Scientist: The binder covers a surface of strands, loops and neighbouring helices on an ANTAR domain-containing protein from Halobacteria.

The target is: MDKSHILTEIVPEIVEDYEGERTDDGDVPVRAVKTILIDEHGLSEQEAHDVFQHVSGPNGIDVEVTASGGVYIHG

The starting 83-residue minibinder is: MSVRERLVELYYIAQSALRDLMRRLGSDVDYYVVANLRRFYIRVVSIDGRVVAAMEIPLGWTEEELRRRIRELYEELKRKLAQ

Backbone model:
């Protein structure tokens, strides 16, 4: 599974569908998203770590690990 | 060198420096380096999901300044986690 697809399709769906405990700011915790990627989407721990290590060009996906430890995708 | 090439260069310098320092730290934390044309930053997250250290990275920094700032972040993190 390529990283672009994970960030544009899979992670947004995880965040949208998430029903677990959220951060103080109401965000889905980044560690929870990584767990779902590993358990439900077949990523290794290193692959899940790498999803959120992001460098992009001008049209790249804008992913954030927020001040509360949550995930936000601008879009 | 283009802005994009500069961003990629600094990104890999940051990743190399962080990997070395976080290995030495020995604590159970995750780190994230995110770089795009709007923002370039590091966030360090503890096992309980909280951000315990963070830093914004201007594209104007030299390699030397970036490495120094990352070491400062590491020293701050060491002090916080020793408590």
């Amino acid at each position: 599974m390529d990283k672009s697809h994970i960030l544009t399709e899979i992670v947004p769906e995880i965040v949208e569908d998430y029903e677990g405990e959220r951060t103080d700011d109401g965000d889905v915790p980044v560690r929870a998203v990584k767990t779902i990627l590993i358990d439900e989407h077949g990523l290794s721990e290193q692959e899940a770590h790498d999803v959120f290590q992001h460098v992009s060009g001008p049209n790249g996906i804008d992913v954030e690990v927020t001040a509360s430890g949550g995930v936000y995708i601008h879009g | 060198m283009s802005v994009r090439e500069r961003l990629v260069e600094l990104y890999y310098i940051a990743q190399s420096a962080l990997r070395d320092l976080m290995r030495r730290l020995g604590s159970d934390v995750d780190y994230y380096v995110v770089a795009n044309l709007r923002r370039f930053y590091i966030r360090v997250v503890s096992i309980d999901g909280r951000v315990v250290a963070a830093m914004e990275i201007p594209l104007g920094w030299t390699e030397e300044e970036l490495r120094r700032r990352i070491r400062e972040l590491y020293e701050e993190l060491k002090r916080k986690l020793a408590q």

How do they meet?

Colleague: The binder's first strand pairs with the backbone of target H54 and S56, while its second faces target E64 to A67. Every structure and every gain, loss or tie here is computed, not measured.

Scientist: Each mutation is in the binder, and each mutant faces the incumbent, the best design so far. What does S46->D do?

Colleague: It is predicted to be harmless, but isn't kept. Serine and aspartate at this second-strand position both only graze target R31, so the added charge forms no salt bridge.

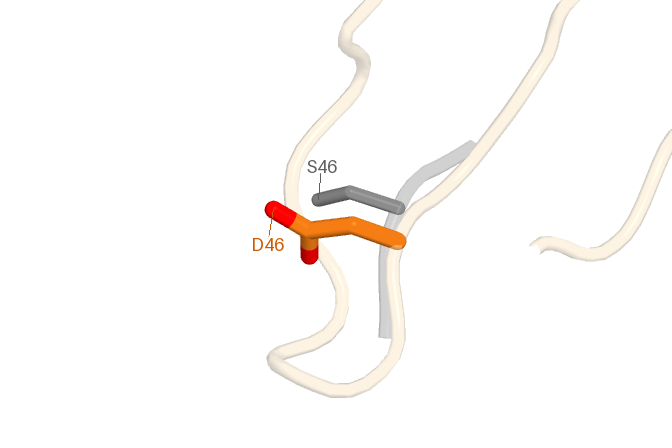
S46->D, with the old side chain gray and the new one orange; target residues, blue in these views, are too distant to appear. These views use one predicted model apiece and draw its polar contacts as dashes; only those that persist from model to model count as bonds in the text.

Scientist: And Y31->L + V34->H, in the first strand?

Colleague: Predicted affinity is lower, with no reliable placement on the target. Y31 lay against target H49, and V34 brushed target F52, H54 and V63. Losing the ring or introducing a larger, polar histidine could be responsible.

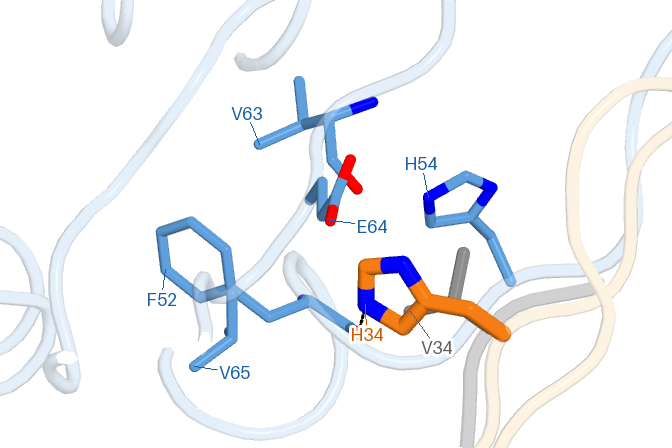
V34->H near target F52, H54 and V63 to V65.

Scientist: What about R50->K?

Colleague: Predicted binding is about the same, so the starting design stays. This loop position keeps its positive charge, and neither side chain holds a lasting contact with the target.

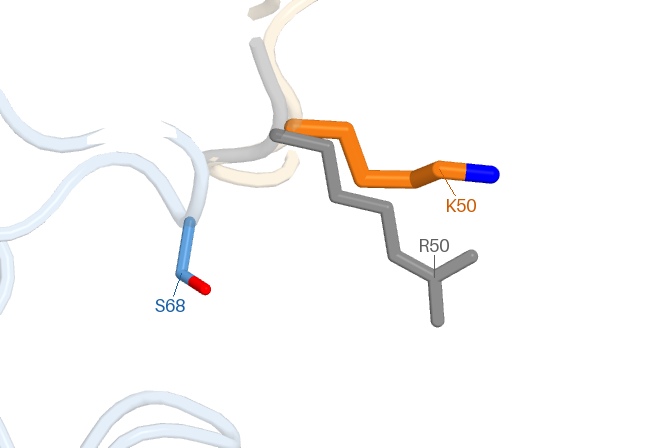
R50->K near target S68.

Scientist: What happens with E65->D, in the second helix?

Colleague: It is predicted to strengthen binding and becomes the incumbent. Neither acid engages the target, so any effect is presumably indirect. Binder V8, Y32 and V34 gain contacts with target V55, Q53 and H54 respectively, while binder R43 loses a hydrogen bond to target T66's backbone.

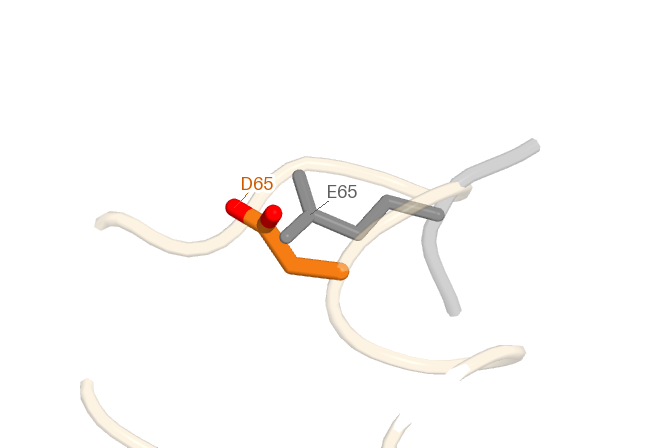
E65->D, with no target residue close enough to draw.

Scientist: How does R4->Y + R38->E fare?

Colleague: It comes out behind in the prediction. The tyrosine, in the first helix, settles against target S56 and G57, which arginine scarcely reached. But loop residue 38 loses its salt bridge to target D62, and the contacts just gained disappear. Putting an acid near an acid is a plausible cause.

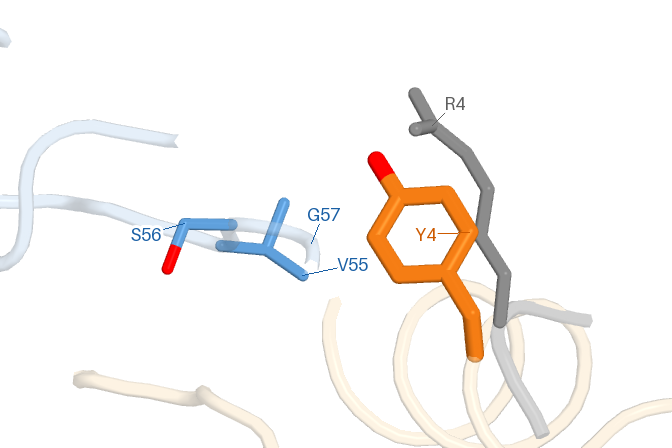
R4->Y beside target V55, S56 and G57.

Scientist: And D30->W + R43->N?

Colleague: That is a large predicted loss, and the complex becomes uncertain. D30, in the first strand, formed salt bridges with target R31 and K34. R43, in the second, formed one with target E64 and hydrogen-bonded to target V65's backbone. Neither replacement is charged, so either could hurt.

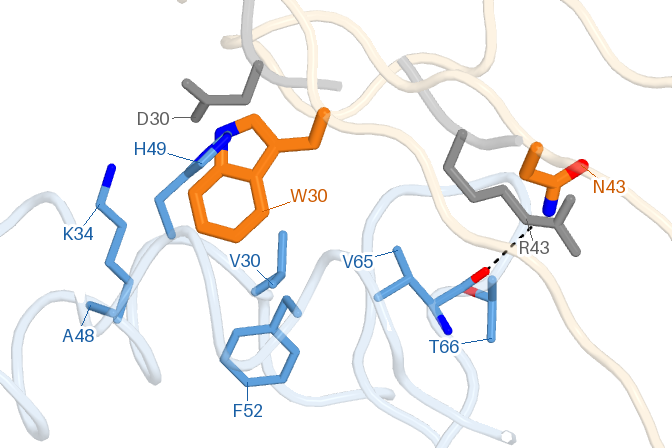
D30->W + R43->N among target V30, K34, H49, F52, V65 and T66.

Scientist: What of the loop mutations R38->K + R50->S?

Colleague: The pair is predicted to be helpful, and both carry forward. Lysine only brushes target D62, but binder R39 takes over that salt bridge and also contacts target H74. Position 50 still has no stable partner. Keeping this region positive may suit the acidic surface, though neither mutation can be credited alone.

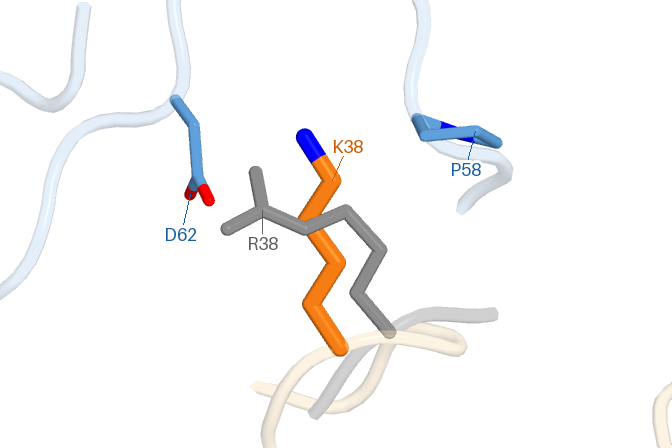
R38->K near target P58 and D62.

Scientist: Then R4->Q + R39->S?

Colleague: Predicted affinity is far lower, without a dependable binding arrangement. R4 merely skimmed target S56, whereas R39, in the second strand, paired with target D62 and lay against target E64 and H74. Short, neutral serine seems the likelier problem.

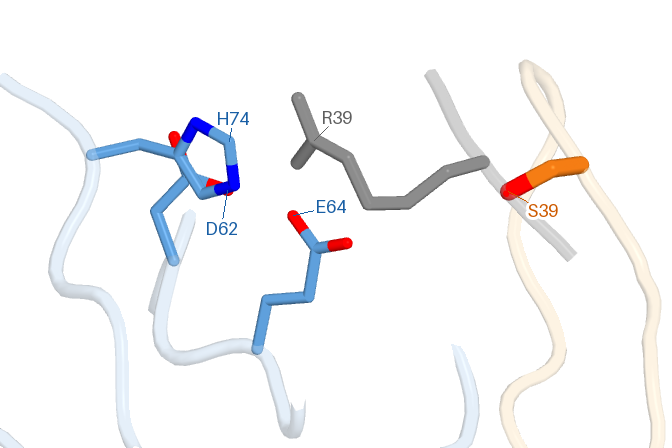
R39->S near target D62, E64 and H74.

Scientist: What does the first strand make of Y32->T + V33->I?

Colleague: The mutant is predicted to weaken binding greatly, and its position is unresolved. Y32 nestled among target V30, K34, F52, Q53 and V65 and hydrogen-bonded to K34; threonine is probably too small for that space. V33 bonded to target Q53 and H54 through its backbone, which isoleucine could in principle still do.

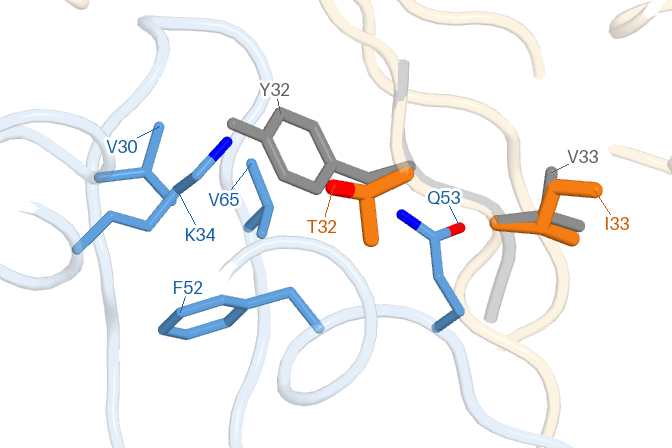
Y32->T + V33->I laid onto the earlier pose, with target V30, K34, F52, Q53 and V65.

Scientist: How about R4->D + A54->S?

Colleague: That is a predicted loss. Third-strand A54 rested against target A67, and the more polar serine hardly reaches it. Position 4 gives up its faint contact with target S56, and binder R39 loses target D62 and H74. Either mutation could contribute.

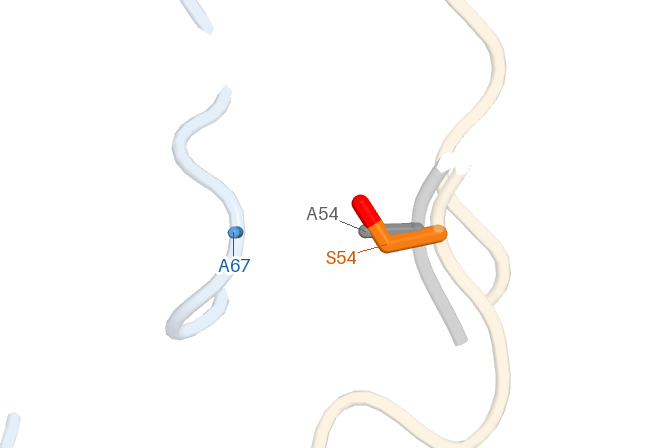
A54->S beside target A67.

Scientist: And Q15->L + R23->I, in the first helix?

Colleague: This mutant comes out ahead in the prediction and becomes the incumbent. Leucine gives up a hydrogen bond to target Q53, and position 23 stays clear of the target. Binder L37 gains target P58 and binder V52 gains target A67, while binder R39 loses target D62 and H74, and binder Y41 loses a hydrogen bond. These mixed shifts don't clearly explain the result.

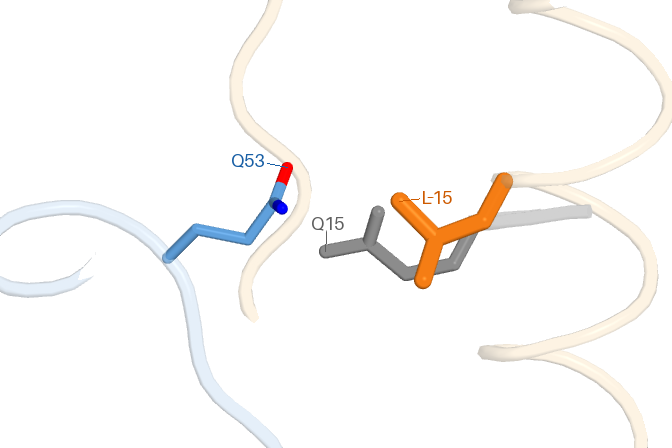
Q15->L beside target Q53.

Scientist: What comes of Y41->F + I47->M?

Colleague: It is predicted to be very harmful, leaving no trustworthy complex. Second-strand Y41 leaned on target E64, and loop residue I47 grazed target R31. Tyrosine's hydroxyl may matter, but its hydrogen bond to target V65 was already gone, so the contacts explain little.

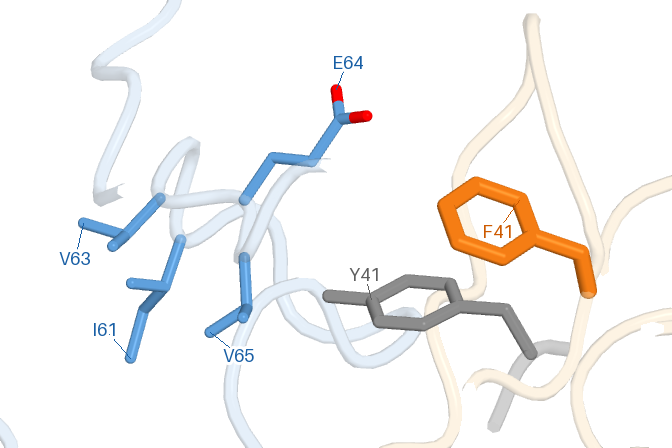
Y41->F near target I61, V63, E64 and V65.

Scientist: And R4->D + L25->E?

Colleague: The mutant falls far behind in the prediction, with its placement in doubt. R4 only skimmed target G57 and P58, and L25 had no persistent target contact. Adding two acids might disturb the binder's first helix or repel this acid-rich target.

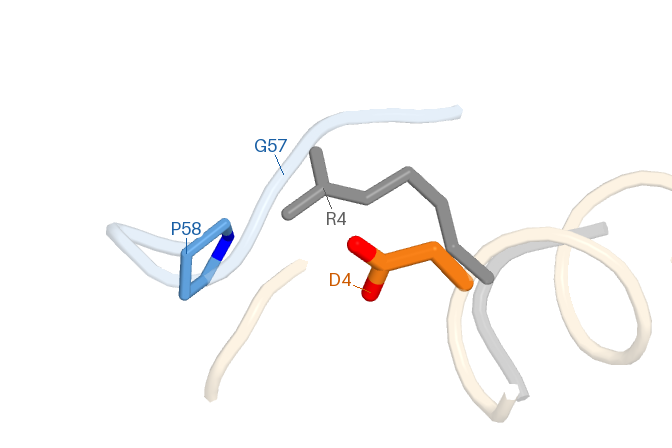
R4->D laid onto the earlier pose, near target G57 and P58.

Scientist: What about R4->A + Y11->H, in that same helix?

Colleague: Predicted affinity drops sharply. Histidine still lies against target H54 and V55, as tyrosine did, while alanine loses the light contact with target G57 and P58. Contacts rearrange around binder Y31, and binder R43 loses its salt bridge to target E64. The smaller, more polar ring may seat the helix differently, but position 4 could also matter.

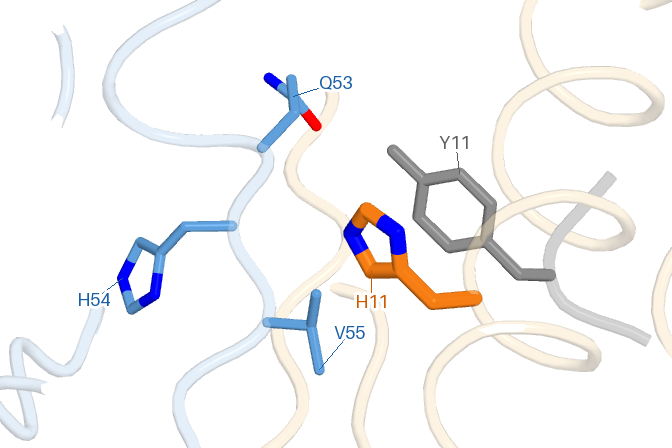
Y11->H beside target Q53, H54 and V55.

Scientist: How does D30->Q + Y31->L do?

Colleague: It brings a large predicted loss and no convincing fit. Glutamine would relieve D30's closeness to the like-charged target E45, but cannot form its salt bridges with target R31 and K34. Y31's backbone bonded to target H49. Both mutants containing L31 fare poorly, though neither isolates it.

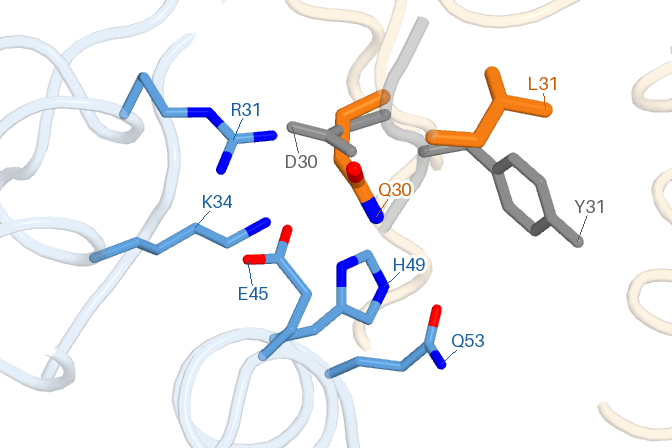
D30->Q + Y31->L laid onto the earlier pose, with target R31, K34, E45, H49 and Q53.

Scientist: And V33->T + R43->K?

Colleague: They are predicted to weaken binding severely, and the docking is unreliable. Lysine keeps the charge but lacks arginine's broad hydrogen-bonding tip, which may be needed to engage target E64 and V65 together. Threonine makes the strand pairing with target H54 more polar, so the cause stays open.

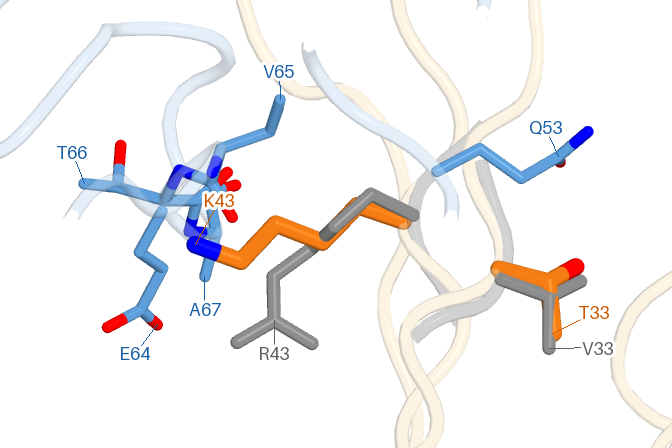
V33->T + R43->K laid onto the earlier pose, with target Q53 and E64 to A67.

Scientist: What does Y31->W do alone?

Colleague: It is predicted to be strongly harmful. The backbone hydrogen bond to target H49 survives, but neighbouring binder Y32 no longer rests against target K34. The larger ring may shift the strand, although that is a small visible change for such a drop.

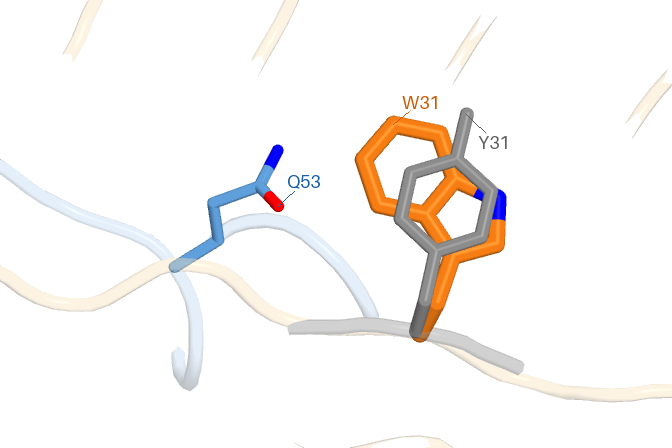
Y31->W near target Q53.

Scientist: And R43->E alone?

Colleague: Predicted affinity is much lower, and no credible complex emerges. Arginine paired with target E64, bonded to target V65's backbone and lay along target V65 and T66. Glutamate would face E64 with a like charge. Since the mutants containing asparagine or lysine also fare badly, arginine's shape may matter alongside its charge.

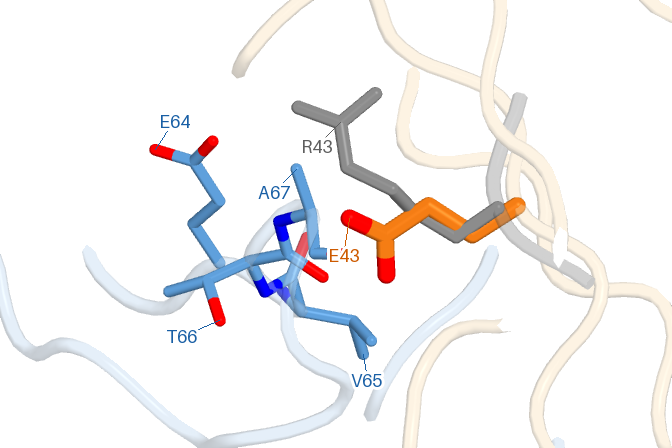
R43->E laid onto the earlier pose, with target E64 to A67.

Scientist: Which design is best overall?

Colleague: The one carrying Q15->L + R23->I + R38->K + R50->S + E65->D. It is far ahead of the start in the prediction, with a confidently modelled interface.

Its sequence is: MSVRERLVELYYIALSALRDLMIRLGSDVDYYVVANLKRFYIRVVSIDGSVVAAMEIPLGWTEEDLRRRIRELYEELKRKLAQ

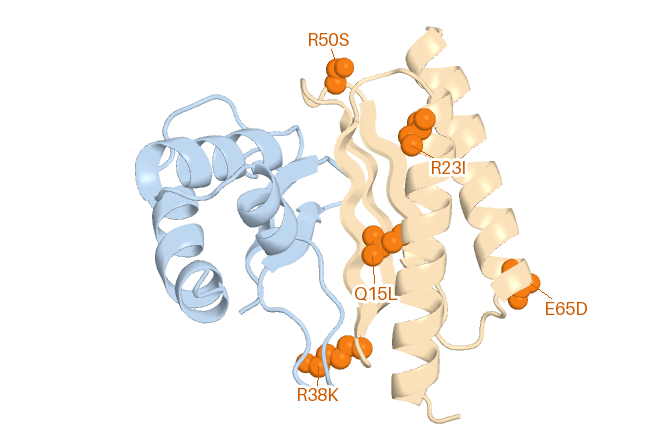
The final complex, with the target pale blue, the binder pale orange and side chains that differ from the start as orange spheres.

Scientist: So what does this target want from a binder?

Colleague: The predictions favor keeping the central contacts intact, as the gains come from peripheral or non-contacting positions. Binder V33 and A35 supply backbone pairing with target H54 and S56. Binder Y32 fills the space by target V30, F52 and V65, binder Y11 covers target H54 and V55, and binder Y41 rests on target E64. Small nonpolar side chains at binder 52 and 54 meet target A67.

They also favor matched charges: an acid at binder 30 for target R31 and K34, and arginines at binder 39 and 43 for target E64. The clearest things to avoid are tryptophan at binder 31 and glutamate at 43, each a large predicted loss alone. More tentatively, since those mutations come in pairs, the predictions disfavor shrinking the interface tyrosines, neutralizing the salt bridges or placing an acid near target D62.